The binder, an antibody Fv, covers a helical surface of a bacterial EthD domain-containing protein, where an arginine projects beside a stretch of mostly small side chains.

Target sequence: MTIRVAVCYGQPDDPAAFDEHYERVHIPLASKVPGLTGYTYSKASSLDGSAPPYYSVASLFFPDAETLRAGLTSPEMAAAAGDVPNFATGGATLFTHEEVSVLDVG

Starting design: VH: QVQLQESGPGLVKPSQTLSLTCSFSGFSLSTPGTAVGWIRQPSGKGLEWLAHIWWDGYTAYNPSLKSRLTISKDTSKNQVSLKITSVTAADTAVYFCAHVNIDIGAIAYWGQGTLVTVSS VL: DIQMTQSTSSLSASVGDRVTITCRASQSIMNNLNWYQQKPGKAVKLLIYYASQLQSGVPSRFSGSGSGTDYTLTISSLQQEDFATYFCQQLGEDLWTFGQGTKLEIK

This is the structural model for those sequences.
Amino acid sequence: MTIRVAVCYGQPDDPAAFDEHYERVHIPLASKVPGLTGYTYSKASSLDGSAPPYYSVASLFFPDAETLRAGLTSPEMAAAAGDVPNFATGGATLFTHEEVSVLDVG
Amino acid sequence: QVQLQESGPGLVKPSQTLSLTCSFSGFSLSTPGTAVGWIRQPSGKGLEWLAHIWWDGYTAYNPSLKSRLTISKDTSKNQVSLKITSVTAADTAVYFCAHVNIDIGAIAYWGQGTLVTVSS
Amino acid sequence: DIQMTQSTSSLSASVGDRVTITCRASQSIMNNLNWYQQKPGKAVKLLIYYASQLQSGVPSRFSGSGSGTDYTLTISSLQQEDFATYFCQQLGEDLWTFGQGTKLEIK
Repeated sequence: MTIRVAVCYGQPDDPAAFDEHYERVHIPLASKVPGLTGYTYSKASSLDGSAPPYYSVASLFFPDAETLRAGLTSPEMAAAAGDVPNFATGGATLFTHEEVSVLDVG
Repeated sequence: QVQLQESGPGLVKPSQTLSLTCSFSGFSLSTPGTAVGWIRQPSGKGLEWLAHIWWDGYTAYNPSLKSRLTISKDTSKNQVSLKITSVTAADTAVYFCAHVNIDIGAIAYWGQGTLVTVSS
Repeated sequence: DIQMTQSTSSLSASVGDRVTITCRASQSIMNNLNWYQQKPGKAVKLLIYYASQLQSGVPSRFSGSGSGTDYTLTISSLQQEDFATYFCQQLGEDLWTFGQGTKLEIK
């Protein structure tokens, strides 16, 4: 079972400042969360060229519910969460979901 | 709107078991990252953490009191209960329940507290 | 076991003063330090989380700072309603640890 924690960031007031802080400060903090099996970050684009609903989306991956709990309750996760107001002027929406594999083409 | 309400017996005799219930609304204890806990404050003294229970049922207890404490939850009733066995006068305090929001790593909301007096 | 120490048990100050309350952890806590306000007859209120982040609805005269083991809560211009006891706290999966509290008395 694979569980994803999604972090969807709204459009920041200053995207360059967001990117600089995220890469320099936030990624090192969030990368220390125990139990991660993966951590990805990408900028969003709409398929029709319009403004996307989020500026960027991050994904933190965990292998099971016990490991997710240990990660979410860790001091490293608390530090990462507490850093978010330093760069996410457009807000952040956090949620979890279990990945159910439908197709794996290798 | 998050609210927490403690209920308890008010008065308990020495050597008996103290039972407390926290009833809450505005959040679900089934939500990942949520915990509810108990903290007490003896008159004129500081805050002492007792126990907490996470959304997945994981429990933690203050090591100095662990042998006397039991925390449990009823997610369908939005309640968390605490039992303290073999009470003495030292257990006289105001008891608070508290909601942890993992998004901020802090106790986001506290109940008003309920006084429990241990006396013959 | 992490211990939180507030070395000052009470402070007296006047309305308009800048007030600083300190908290020390027995080991580094990575800025996972929260501040709470307790007033008689009122629910305990979260002021500051992650050492320096202001909780929604808390007046901007409150601020937090520090790192490692040493942390401070500052009230930049004390108001009459700020008469209260202030607690620092470290929160973890297996342990919630509070400082002893600092009572702020307004002259």

All structures and binding outcomes here are computational estimates, and none has been measured. Numbering runs sequentially along each chain and follows no antibody scheme. Binder residues are labelled heavy or light, and unlabelled residues are the target's. Each variant is built on the best design so far, the incumbent.

The first variant combines heavy D56L, heavy Y58R and light E93L. All three original residues meet Arg69: heavy Asp56 and light Glu93 form salt bridges, and heavy Tyr58 lies against it. Together the substitutions are predicted to impair binding severely, and no reliable pose emerges. Removing two negative charges and adding a positive one plausibly makes this pocket inhospitable to arginine.

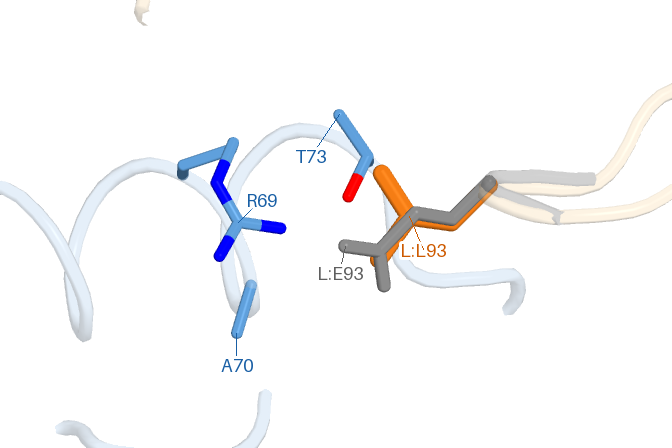
Light E93L, overlaid on the incumbent's pose near Arg69, Ala70 and Thr73, with the old side chain gray, the new one orange and target residues blue. In every panel, a dashed line is a polar contact in that particular model; some don't hold up in repeat predictions, and the text doesn't count them.

Heavy D56Y changes only the aspartate that touches and pairs with Arg69. The bottom line is much poorer predicted binding, with no dependable placement of the antibody. A bulky, neutral ring apparently cannot stand in for the compact carboxylate.

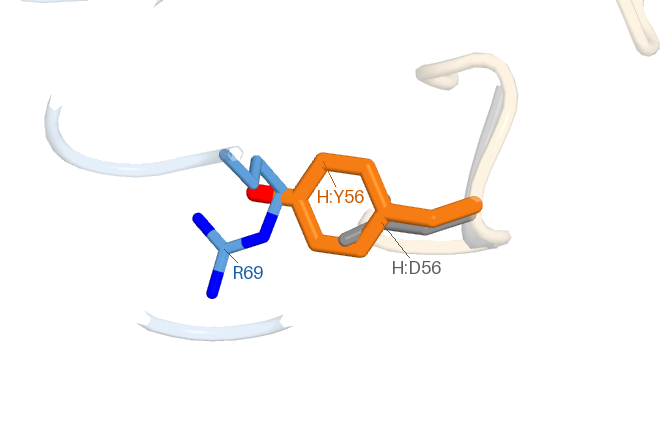
Heavy D56Y, overlaid on the incumbent's pose beside Arg69.

Heavy I102M replaces a CDR-H3 isoleucine resting on Leu72. Modelled target engagement improves, and this variant becomes the incumbent. The methionine lies against Thr73 instead. Its flexible, unbranched chain may settle more easily on the helix in this pose, although trading one neighbour for another does not itself explain the gain.

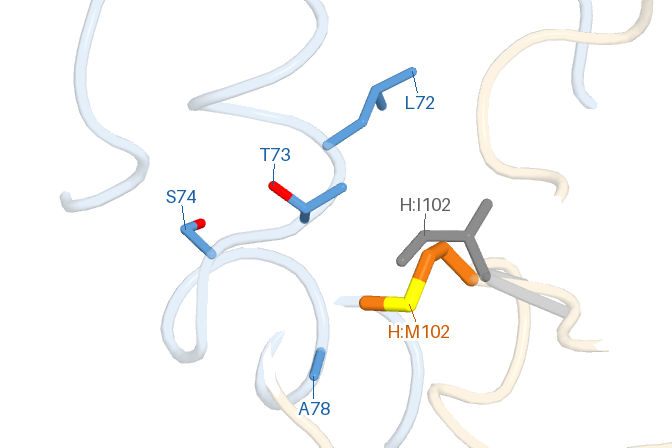
Heavy I102M with Leu72, Thr73, Ser74 and Ala78.

The next variant carries heavy W54L, W55D, D56E and G105F. In the incumbent, heavy Trp54 covers Thr73, heavy Trp55 meets Arg69 and Leu72, heavy Asp56 pairs with Arg69, and heavy Gly105 grazes Ala78. Relative to that design, the variant is expected to bind far worse. Its pose is uncertain. Lost aromatic surface, a displaced carboxylate and crowding at the former glycine are all possible causes.

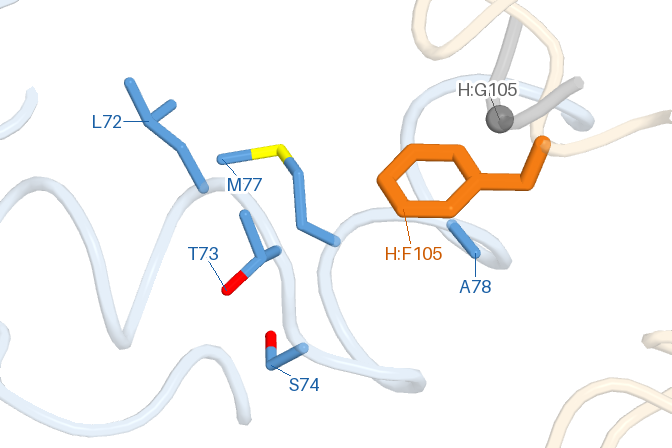
Heavy G105F with Leu72, Thr73, Met77 and Ala78.

Heavy D56Q offers Arg69 an amide in place of its acidic partner. Predicted affinity falls far below the incumbent's, and no convincing complex forms in the model. Since glutamine and tyrosine both fare badly, hydrogen bonding alone seems insufficient here. The position probably needs the charge, the short reach of aspartate, or both.

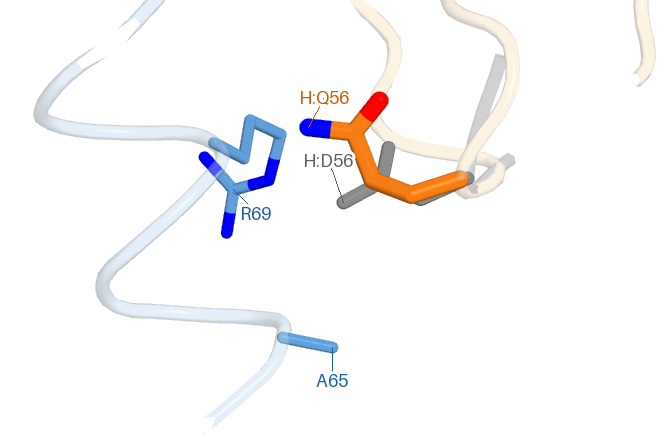
Heavy D56Q, overlaid on the incumbent's pose near Ala65 and Arg69.

Heavy A35R, heavy M102I and light Q53N come together. Heavy Ala35 has no stable contact, heavy Met102 rests on Thr73, and light Gln53 touches Pro85 while hydrogen-bonding to Asn86 and the Gly82 backbone. The combination is predicted to improve binding and becomes the incumbent.

The antibody shifts on the target. Heavy Arg35 only brushes Thr73, the restored heavy Ile102 reaches both Leu72 and Leu94, and light Asn53 keeps Gly82 and Pro85 but releases Asn86. The unchanged heavy Pro32 now lies against Ile3 and His97 and makes a backbone hydrogen bond to Thr96. Meanwhile heavy Trp55 leaves Leu72, heavy Asp56 loses its packing against Arg69 but keeps the salt bridge, and light Asn32 loses its hydrogen bond to Pro75. Spreading onto the target's strands probably outweighs these losses, though no single substitution can take the credit.

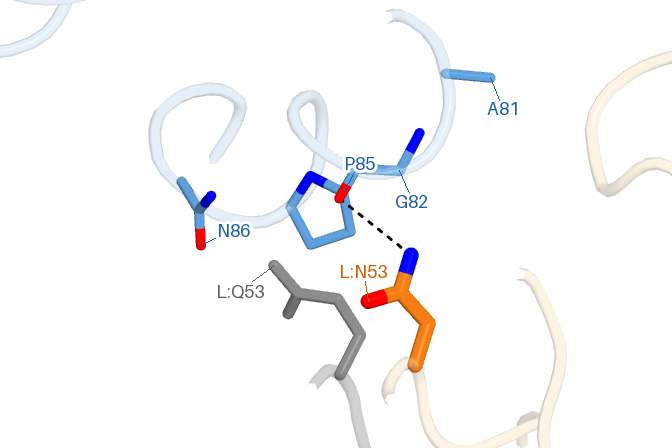
Light Q53N with Ala81, Gly82, Pro85 and Asn86.

Heavy P32H, light N53V and light E93W alter three separate regions. Heavy Pro32 sits on Ile3, Thr96 and His97, light Asn53 on Gly82 and Pro85, and light Glu93 on Arg69 and Thr73. The net result is far poorer computed binding, without a trustworthy pose. The larger rings may fit badly, and valine's side chain cannot hydrogen-bond to Gly82, but these effects cannot be separated.

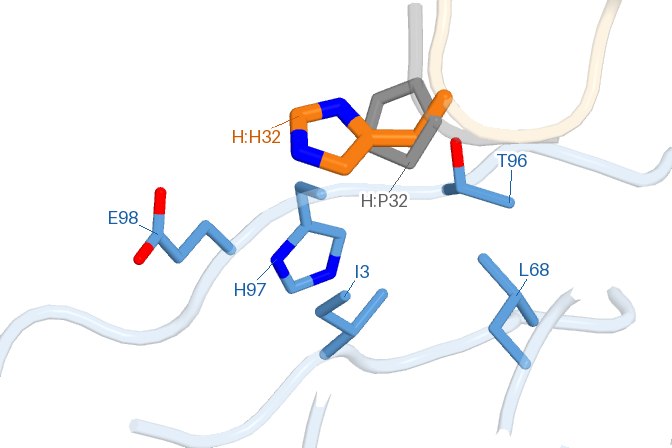
Heavy P32H with Ile3, Leu68, Thr96 and His97.

Light Y50R replaces a CDR-L2 tyrosine spread over Ala78, Ala81 and Gly82. Predicted engagement is reduced relative to the incumbent. The arginine retains only Ala81, and light Asn53 loses touch with Pro85. Alanines and glycine leave a flat, uncharged helical face, which likely suits an aromatic ring better than a flexible cation.

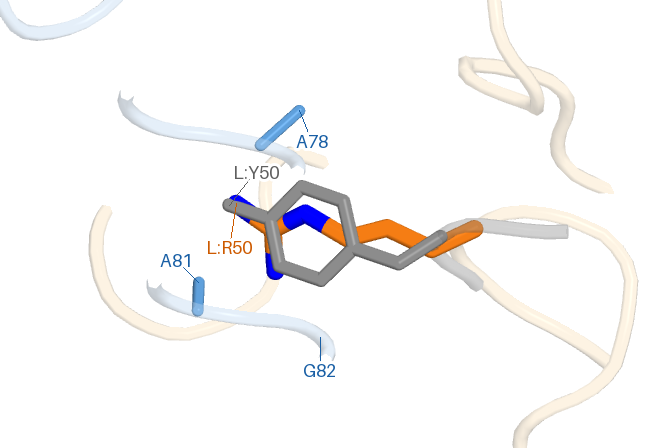
Light Y50R with Ala78, Ala81 and Gly82.

Another variant joins heavy P32Y and I104L to light N53R and E93A. Heavy Ile104 has no persistent partner, whereas heavy Pro32 holds the strands, light Asn53 bonds to Gly82, and light Glu93 pairs with Arg69. Against the incumbent, it is predicted to bind much more weakly. No pose is clear enough to assign contacts. Tyrosine may be too large for the proline's site, but the other substitutions could also contribute.

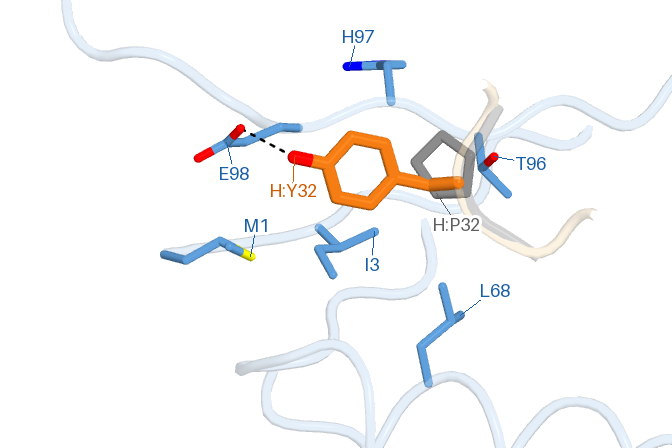
Heavy P32Y with Ile3, Leu68, Thr96 and His97.

Heavy N101D, D103E and I107L accompany light L95S. Of the original residues, only heavy Asp103 touches the target consistently, at Leu94. Computed affinity rises, and all four substitutions pass into the new incumbent. Heavy Glu103 keeps the contact and adds a hydrogen bond to the Leu94 backbone, while the other three still lack steady partners. Light Tyr50 trades Ala81 for Ala79, and light Asn53 leaves Pro85. Glutamate's extra methylene plausibly brings the strand backbone within reach, though the accompanying changes may help by shaping the loops.

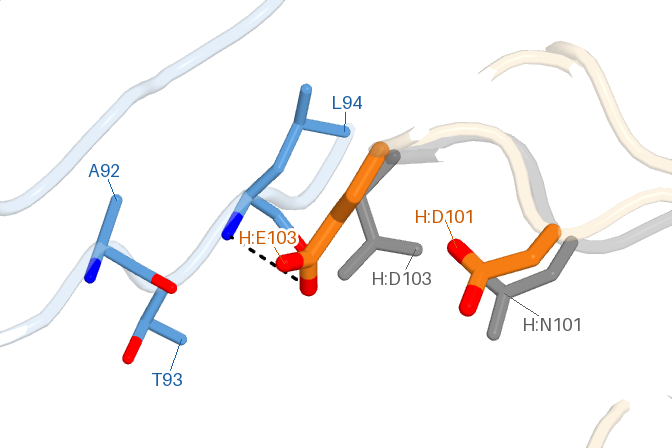
Heavy D103E and N101D with Ala92, Thr93 and Leu94.

Heavy P32S, light N53K and light E93A replace, respectively, the proline on the strands, the asparagine at Gly82 and the glutamate at Arg69 and Thr73. The set is expected to weaken binding greatly. Heavy Ser32 keeps the backbone bond to Thr96 but none of the proline's packing. Light Lys53 bonds to Gly82 and Asn86, light Ala93 merely skims Thr73, and heavy Trp55 parts from Arg69. Loosening the hold on both the strands and Arg69 may cost more than the lysine recovers.

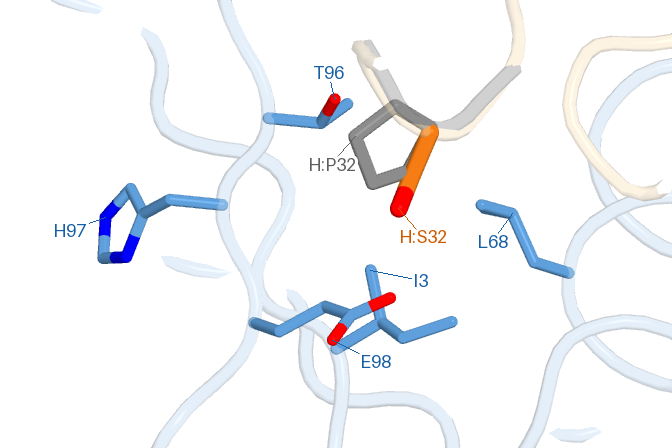
Heavy P32S with Ile3, Thr96, His97 and Glu98.

Heavy T31S and P32S are next combined with light N53R. Heavy Thr31 grazes Thr96 beside the proline's strand contacts, and light Asn53 bonds to Gly82. On balance, predicted binding is poorer. Heavy Ser31 has no stable contact, and heavy Ser32 again keeps only its backbone bond. Light Arg53 bonds to the Ala81 backbone and touches Pro85, light Tyr50 exchanges Ala79 and Gly82 for Ala81, and heavy Glu103 loses its hydrogen bond to Leu94. The missing proline packing is a likely contributor, though it is not isolated.

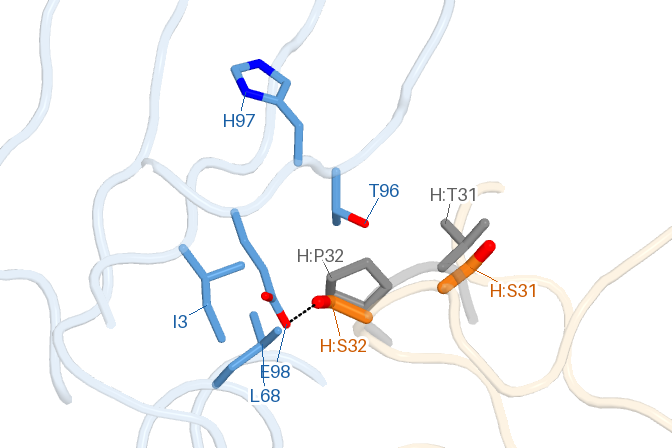
Heavy P32S and T31S with Ile3, Thr96 and His97.

Heavy G33I, heavy W55D and light E93P all face the helix bearing Arg69. Heavy Gly33 lightly contacts Leu68 and Leu72, heavy Trp55 spans Ala65, Leu68 and Arg69, and light Glu93 meets Arg69 and Thr73. Modelled engagement drops sharply, leaving the pose unresolved. Aspartate cannot supply tryptophan's broad nonpolar face, and removing a glycine or introducing a proline may strain the loops.

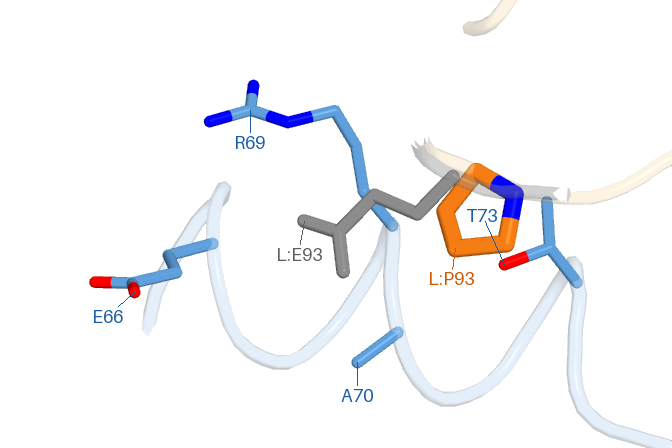
Light E93P with Glu66, Arg69, Ala70 and Thr73.

Heavy P32S and W55D are paired with light M30R and E93A. Light Met30 rests on Pro75, heavy Pro32 on the strands, and heavy Trp55 and light Glu93 on Arg69 and its neighbours. Compared with the incumbent, this variant is predicted to bind far worse, and it finds no credible pose. Giving up several nonpolar contacts at once is a reasonable explanation.

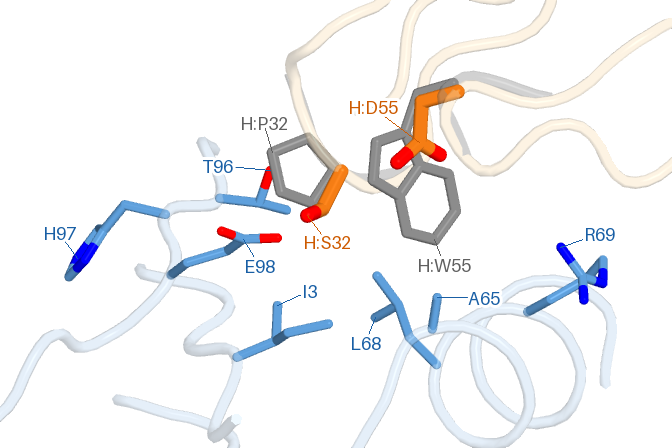
Heavy P32S and W55D with Ile3, Ala65, Leu68, Arg69 and Thr96.

Light E93A alone shortens the glutamate that lies against Thr73 and forms a salt bridge to Arg69. Predicted affinity is about the same, and the incumbent stays. The alanine still touches Thr73, but the bridge disappears, as does the contact of heavy Trp55 with Arg69. This bridge thus appears dispensable, perhaps because heavy Asp56 already pairs with the arginine. The earlier losses involving light E93A probably arise from its companions or from the combinations.

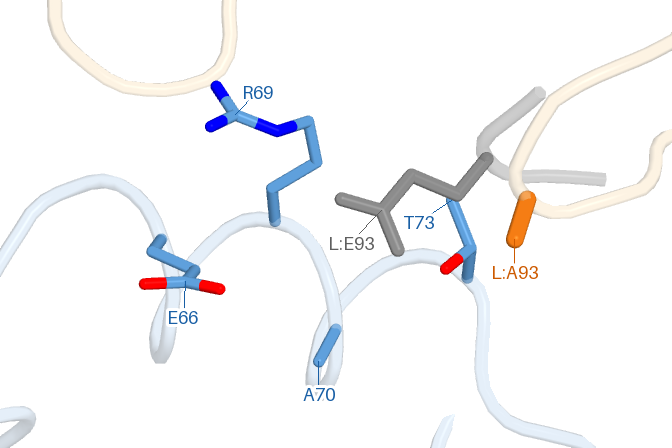
Light E93A with Glu66, Arg69, Ala70 and Thr73.

The best design overall carries heavy A35R, N101D, D103E and I107L with light Q53N and L95S. It is predicted to bind far better than the starting design, with moderate confidence in the modelled interface.

Final design: VH: QVQLQESGPGLVKPSQTLSLTCSFSGFSLSTPGTRVGWIRQPSGKGLEWLAHIWWDGYTAYNPSLKSRLTISKDTSKNQVSLKITSVTAADTAVYFCAHVDIEIGALAYWGQGTLVTVSS VL: DIQMTQSTSSLSASVGDRVTITCRASQSIMNNLNWYQQKPGKAVKLLIYYASNLQSGVPSRFSGSGSGTDYTLTISSLQQEDFATYFCQQLGEDSWTFGQGTKLEIK

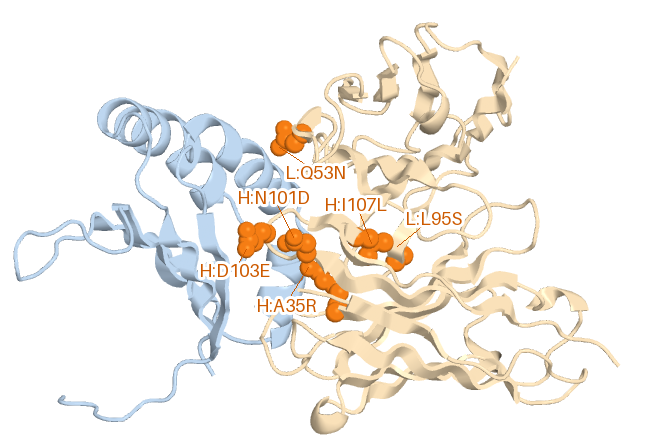
The whole final complex, with the target pale blue, the binder pale orange and side chains that differ from the start as orange spheres.

The predictions favor a binder that spans both the helices and the adjoining strands. Single substitutions give the clearest support to a short acid at heavy 56, facing Arg69, and an aromatic ring at light 50, lying over Ala78 to Gly82. Contacts and combined substitutions suggest keeping aromatics at heavy 54, 55 and 58 around Arg69, and proline at heavy 32 against Ile3, Thr96 and His97. They also point to a hydrophobic residue at heavy 102 between Leu72 and Leu94, glutamate at heavy 103 for the Leu94 backbone, and asparagine at light 53 for the Gly82 backbone. Light 93 accepts either glutamate or alanine. The predictions disfavor larger neutral residues at heavy 56, arginine at light 50, and combinations that strip away the packing of heavy Pro32 or heavy Trp55.